Designing a minibinder against a DOMON-like protein

The target is a DOMON-like domain-containing protein from Uliginosibacterium.

Target sequence: MKPHVLQPHPSVAAPSGLQIEFDCTQRADGSLSLRYRLEGEIADLRLPAPITSPGPSDGLWQRSCCELFVTEEGDAYREFNFSPSGEWAAYAFSGYRQRVAWQPTAAPQIRCSTNTAGIELRVELPGVLLPTTTKFHLSATAVIETRDGALSYWALHHAGERPDFHRRESFVLTLPDDSRQP

Starting minibinder: MKMKKPKEVLKIFDEKLKEGKLKDSEILLRWYKELKEEYESGEKTDDDEVFIMINIEGYRNYSIFD

The predicted pose of the binder on its target:
């Protein structure tokens, strides 16, 4: 199956020649294997460096990072941020930007590889961090910082005049194709 | 913290397997196999750098290089 291509939001200049691809596989144990692949002139990008013993961290979107939004029925959804540093974040929302308390019980596993032509971020997202329903919708996104400090915003689908990854219209991928619906 | 070349990462995996230190981590074993295949096929080369984090003991993540 072809990978999905993230689109830069047209309201903000993005690095020319950069392409961001995403693919996702649901594992038998309910976990997700994610891959974000950035292709282009990586030297023009500012990428967080790996750190020792990274834990959860807030504010990762202020630098280059990859993200996954996961919705279920109703207005609720979760947001995950994954950094090339190995840092991550997980948030739960009861409705559009209405954050609620949630204590993740596991951490995603992160593998990052780079060369002069690209960066690949692979993430194993444990099933315990996903909504308990058997069907949900996804959006894959990224924030890319260039060396001059400018940010660009990338998503499978953008729904508004400004970048807004939380828009439900952007959650265009459906997983899993499981016939045991409630 | 520094990323490593694919060959160096594979050597670390080989050493940890010999020492019995990669217990029953399905994810690490899978990523080892995938990286090995990528390197042997030329999809990854010595121009690549790799960093791997894994969750051990609850929420803490570790580099396999520690």
């Amino acid at each position: 199956m072809k990978p999905h291509v993230l689109q830069p939001h047209p309201s903000v200049a993005a690095p020319s020649g950069l392409q961001i691809e995403f693919d996702c596989t649901q594992r038998a144990d309910g976990s997700l294997s994610l891959r974000y692949r950035l292709e282009g002139e990586i030297a023009d990008l500012r990428l967080p460096a790996p750190i020792t013993s990274p834990g959860p961290s807030d504010g990762l979107w202020q630098r280059s990072c990859c993200e996954l939004f996961v919705t279920e029925e109703g207005d609720a959804y979760r947001e995950f941020n994954f950094s090339p540093s190995g840092e991550w974040a997980a948030y739960a929302f009861s409705g559009y930007r209405q954050r609620v308390a949630w204590q993740p019980t596991a951490a995603p596993q992160i593998r990052c590889s780079t060369n002069t032509a690209g960066i690949e971020l692979r993430v194993e997202l444990p099933g315990v961090l996903l909504p308990t329903t058997t069907k949900f919708h996804l959006s894959a996104t990224a924030v890319i910082e260039t060396r001059d400090g400018a940010l660009s915003y990338w998503a499978l689908h953008h729904a508004g005049e400004r970048p807004d990854f939380h828009r439900r219209e952007s959650f265009v991928l459906t997983l899993p194709d499981d016939s045991r619906q409630p | 913290m520094k990323m490593k070349k694919p060959k160096e990462v594979l050597k670390i995996f080989d050493e940890k397997l010999k020492e019995g230190k990669l217990k029953d981590s399905e994810i690490l074993l899978r990523w080892y196999k995938e990286l090995k295949e990528e390197y042997e096929s030329g999809e990854k080369t010595d121009d690549d750098e790799v960093f791997i984090m894994i969750n051990i003991e609850g929420y803490r993540n570790y580099s396999i290089f520690d």

Every structure and every change in binding that follows comes from computation, and none has been measured.

Round 1. We begin with two substitutions in the binder, K44R and E49A. The variant is far less likely to bind, by the model, and the starting design remains the baseline. Loop residue K44 normally forms a salt bridge with target E120, while strand residue E49 makes a backbone hydrogen bond with target T114. The variant has no reliable docked position, and we cannot tell which substitution is responsible.

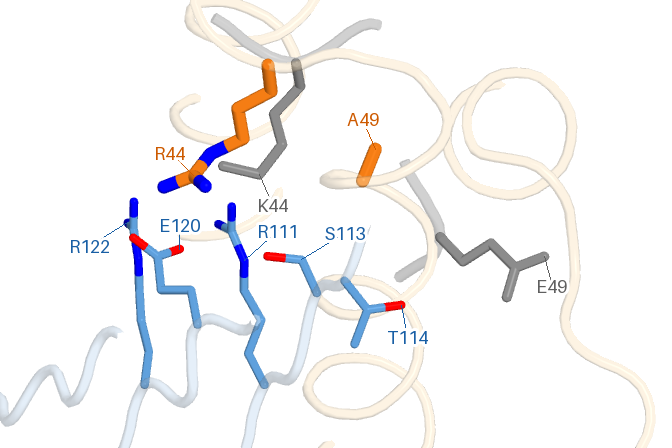
K44R and E49A on the baseline's pose near target R111, T114 and E120, with old side chains gray, new ones orange and target residues blue. These views use one predicted model apiece and draw its polar contacts as dashes; the discussion ignores those that don't recur across predictions.

Round 2. Next come R30K and N55S. Together they score about level with the baseline, which stays. On the binder's second helix, lysine preserves arginine's salt bridge with target E124, though it stops resting against target R27. On the first strand, serine only grazes target A107 and Q109, where asparagine made closer contact. Binder K44 also loses its bridge to target E120, so that pairing may be dispensable.

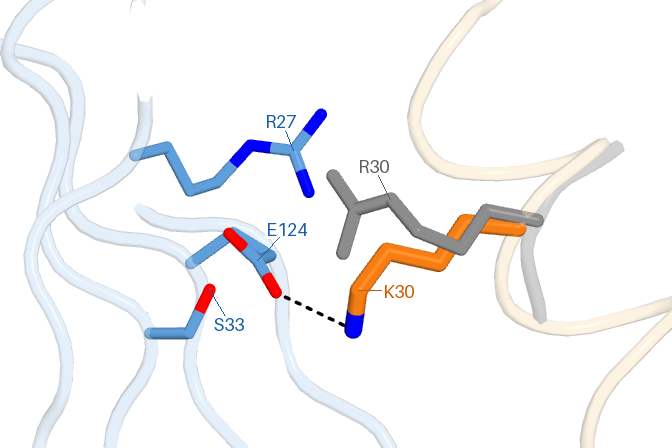
R30K beside target R27, S33 and E124.

Round 3. F51I changes the binder's first strand. The result is a better predicted binder and becomes the baseline. Like phenylalanine, isoleucine lies against target P50 and makes a backbone hydrogen bond with target C112. The gains are next door: binder V50 now touches target S113, and binder M53 reaches target P50 and S85. Perhaps the smaller, β-branched side chain lets this strand settle closer.

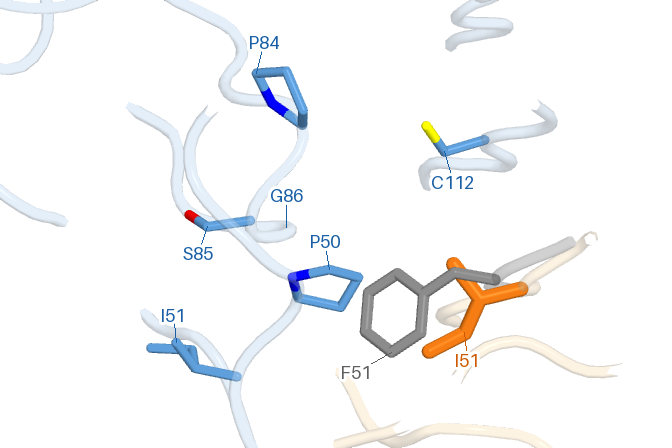
F51I among target P50, P84, S85 and C112.

Round 4. With E38A, we get a design expected to be a much weaker binder, and we set it aside. From the second helix, E38 forms salt bridges with target R111 and R122. Alanine holds no lasting contact, and binder L35 also comes away from R111. Since this substitution is alone, it suggests that the arginine patch needs an acidic partner here.

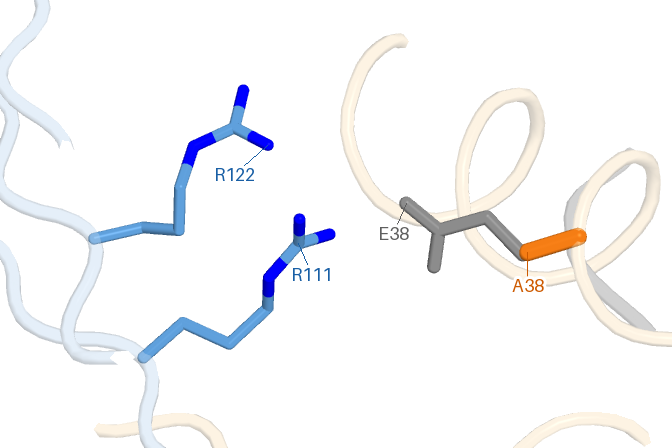
E38A facing target R111 and R122.

Round 5. Now we combine W31M and M53T. The pair scores far below the baseline and is dropped. In the baseline, the large ring of W31 covers target Q109, I110, R111, R122 and E124, while M53 touches target P50, S85 and G86 and bonds to the backbone of I110. The model finds no convincing complex for the variant. Both side chains shrink, so either could matter.

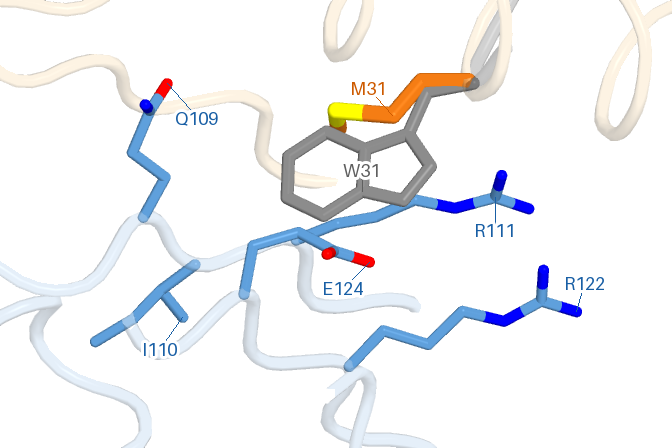
W31M on the baseline's pose, near target Q109, R111 and R122.

Round 6. I52L swaps one isomer for another in the first strand. This makes a poorer predicted binder, so isoleucine stays. Both residues lean on target R111, but with leucine, binder L35 loses that arginine and binder M53 trades target P50 for I110. Isoleucine's branching generally suits a strand better, which may help hold its neighbours in place.

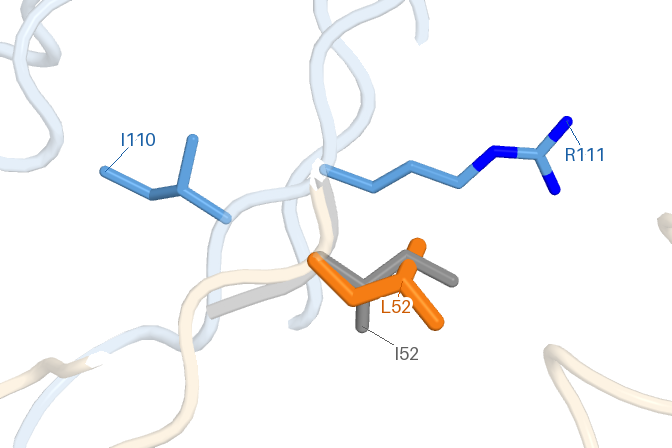
I52L next to target I110 and R111.

Round 7. D47L and I51T go in together. By the model, binding becomes much less likely, and neither is kept. Loop residue D47 only brushes target T114 and N115, and leucine finds no stable partner. T51 retains the contact with target P50 and the backbone bond to C112, but binder M1 leaves target T52 and binder L35 leaves target R111. A polar group beside the proline could be costly, but so could a greasy leucine in the loop.

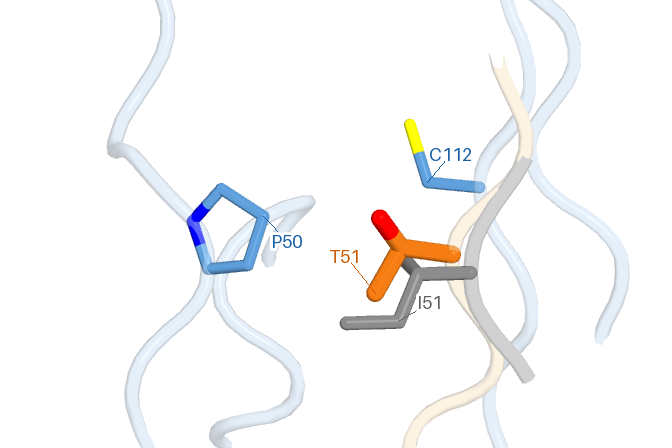
I51T beside target P50 and C112.

Round 8. N55Y puts an aromatic ring on the first strand. It scores below the baseline, and we keep asparagine. N55 rests against target A107; tyrosine does too, and adds Q109, while binder M53 shifts from target P50 to I110. The extra bulk may nudge the strand, which would fit the tolerance for small serine in round 2.

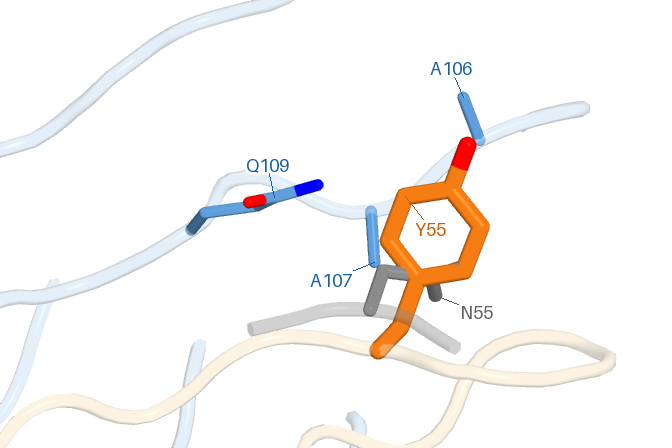
N55Y near target A106, A107 and Q109.

Round 9. Here the substitutions are D14K and K44L. The design is expected to be a far weaker binder and goes no further. D14, on the first helix, has no regular target contact, while K44 pairs with target E120 close to target R111. No trustworthy pose emerges. Removing the lysine may be the cause, but reversing a charge at 14 could also disturb the binder's own fold.

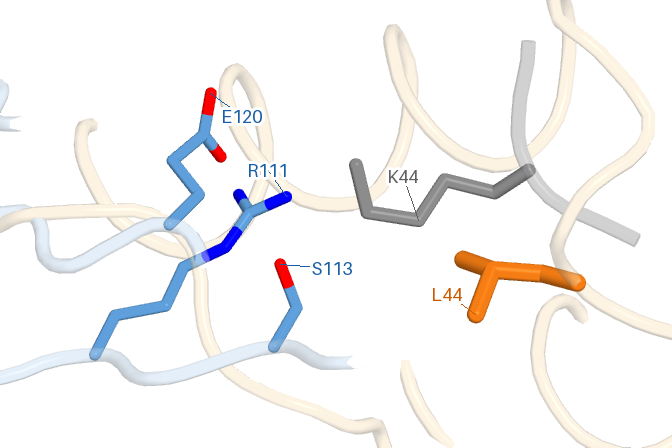
K44L on the baseline's pose, near target R111, S113 and E120.

Round 10. E34D and E38L both alter the second helix. Their combination is a much poorer predicted binder, so the baseline stands. E34 bridges to target R122, and E38 to both R111 and R122. With one acid shortened and the other removed, the model cannot place the binder with confidence. Round 4 suggests that losing E38 could suffice, leaving the effect of E34D unknown.

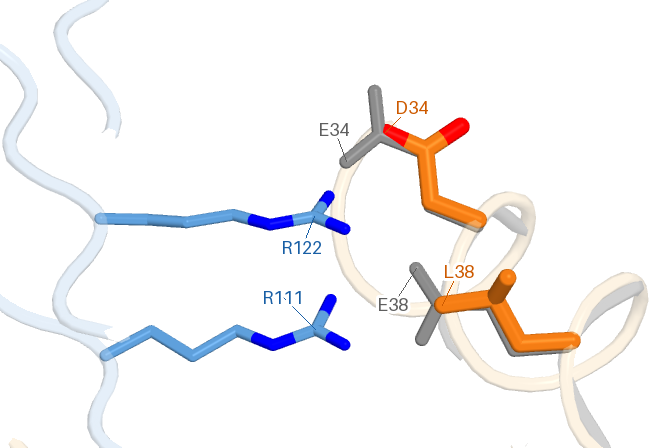
E34D and E38L on the baseline's pose, opposite target R111 and R122.

Round 11. We turn to E19S and I27L. This design is expected to be a stronger binder, and both substitutions enter the baseline. Position 19, on the first helix, has no persistent target contact either way. On the second helix, I27 touches target E124, whereas leucine also reaches Q109, and binder R30 gains a hydrogen bond to target S33. A few contacts elsewhere lapse. Leucine's reach and liking for helices offer a plausible explanation, though the substitutions are not tested apart.

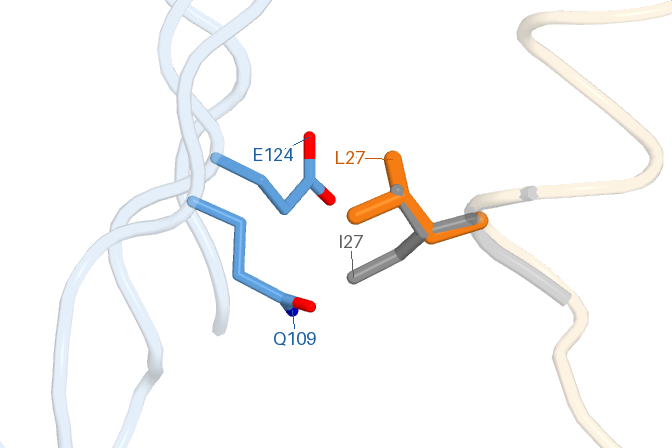
I27L beside target Q109 and E124.

Round 12. L28S changes the next residue along that helix. The model rates it less likely to bind, and leucine is retained. Neither side chain engages the target consistently, yet binder R30, W31 and N55 lose contacts with target S33, R122 and A107, respectively. The effect looks indirect: leucine may support the core that positions them.

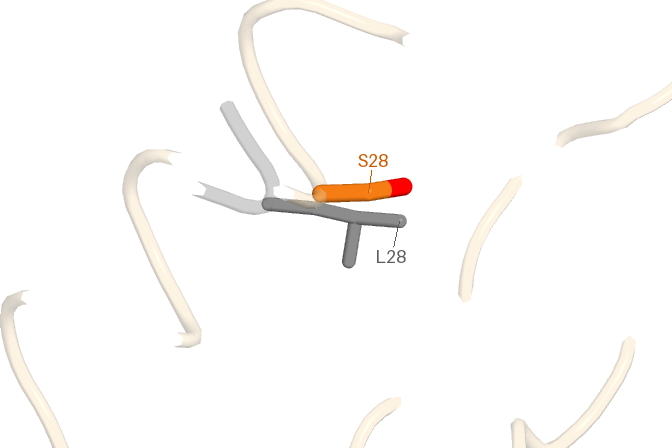
L28S, with no target residue close enough to draw.

Round 13. M3K is paired with W31F. We obtain a far poorer predicted binder and discard it. Near the binder's N-terminus, M3 spreads across target P50, C112, S113 and T114; lysine keeps only C112. F31 preserves tryptophan's contacts and adds target E124, while binder M53 loses target P50 and P54. The thinner hydrophobic cover around P50 is a possible cause, but the smaller ring cannot be cleared.

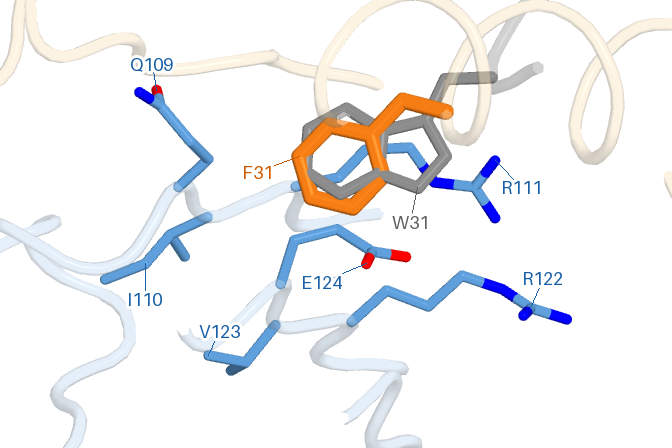
W31F against target Q109, I110, R111, R122 and E124.

Round 14. K44L returns, this time with I51F. The variant falls far below the baseline in score and is not adopted. Leucine gives up the salt bridge to target E120 and finds no replacement. F51 keeps target P50 and the backbone bond to C112, but binder M53 slips off P50. Undoing round 3 may contribute, although suspicion also falls on K44L, shared with round 9.

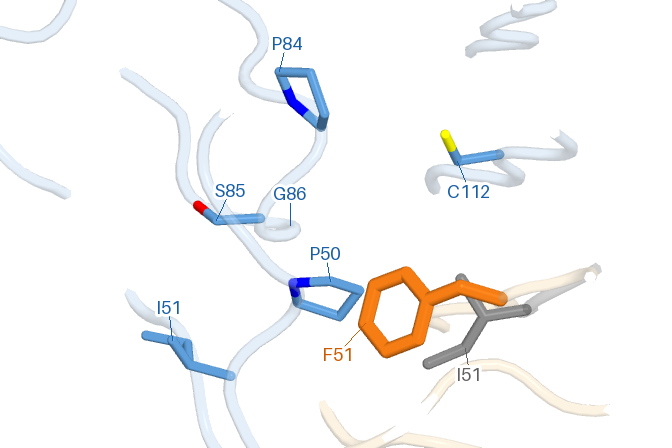
I51F among target P50, P84, S85 and C112.

Round 15. E49Y is tried alone. Predicted binding is far weaker, so glutamate remains. E49 meets target T114 through its backbone, a bond tyrosine could in principle make, yet the variant has no dependable pose. The contacts do not explain this. With round 1, it hints that the glutamate side chain matters, perhaps through its charge.

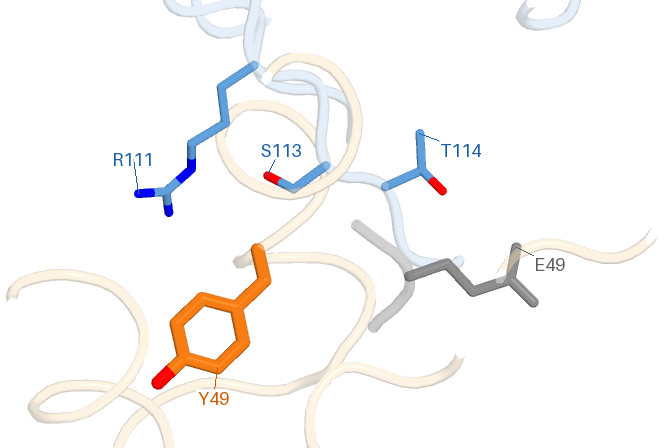
E49Y on the baseline's pose, near target R111, S113 and T114.

Round 16. I51F and M53T now appear together. The design scores above the baseline and replaces it. F51 keeps target P50 and the backbone bond to C112, and adds S85, which M53 used to touch. T53 gives up methionine's packing but retains the backbone bond to target I110, and its hydroxyl also bonds to that backbone. Binder S63, on the second strand, now pairs with the backbone of target T52, which binder D66 touches too. Perhaps the smaller threonine makes room for the ring. Each substitution appeared earlier in a much poorer predicted binder, so its partner seems to matter.

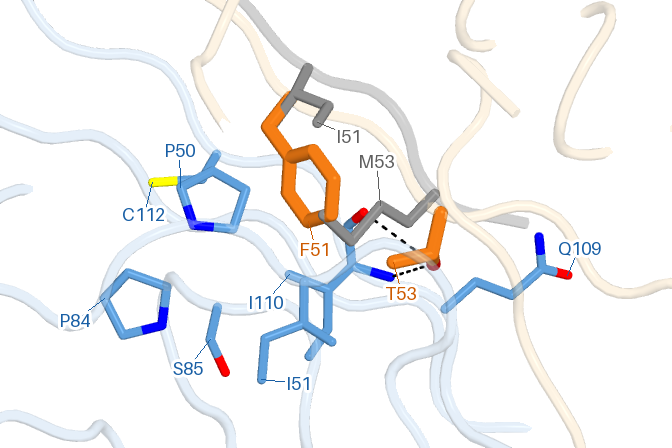
I51F and M53T near target P50, S85, I110 and C112.

That last design is the best overall, and is expected to be a far stronger binder than the start. It carries E19S, I27L and M53T, with position 51 back at phenylalanine.

Final minibinder: MKMKKPKEVLKIFDEKLKSGKLKDSELLLRWYKELKEEYESGEKTDDDEVFITINIEGYRNYSIFD

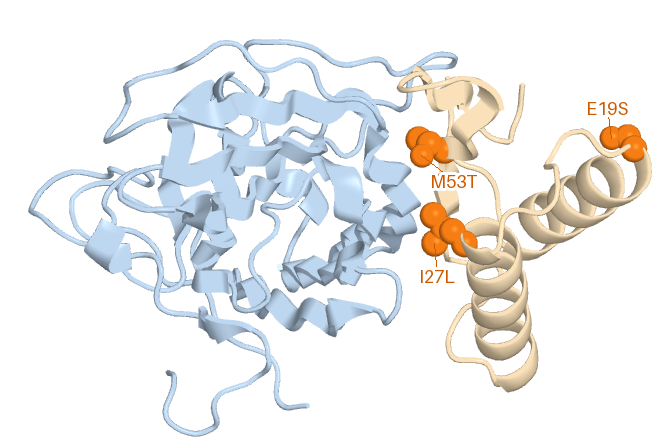
The final complex, with the target pale blue, the binder pale orange and side chains that differ from the start as orange spheres.

So what does this target want? The predictions favor a strand whose positions 49, 51 and 53 make backbone bonds with target T114, C112 and I110. Along it they prefer glutamate at 49, isoleucine at 52 and a hydrophobic residue at 51: isoleucine alongside M53 or, better, phenylalanine alongside T53. Binder M3 helps cover target P50, and in the final model S63 adds a backbone pairing with target T52.

On the second helix, the predictions favor acids facing target R111 and R122, most clearly E38, supported by E34. W31 and L27 lie across target Q109 and its neighbours, and a basic residue at 30 meets target E124. Keeping W31 and K44 is prudent, though neither is changed alone. The substitutions to avoid, by the model, are those that remove the charge at 38 or 49, add a bulky ring at 55, or put a small polar residue in place of L28.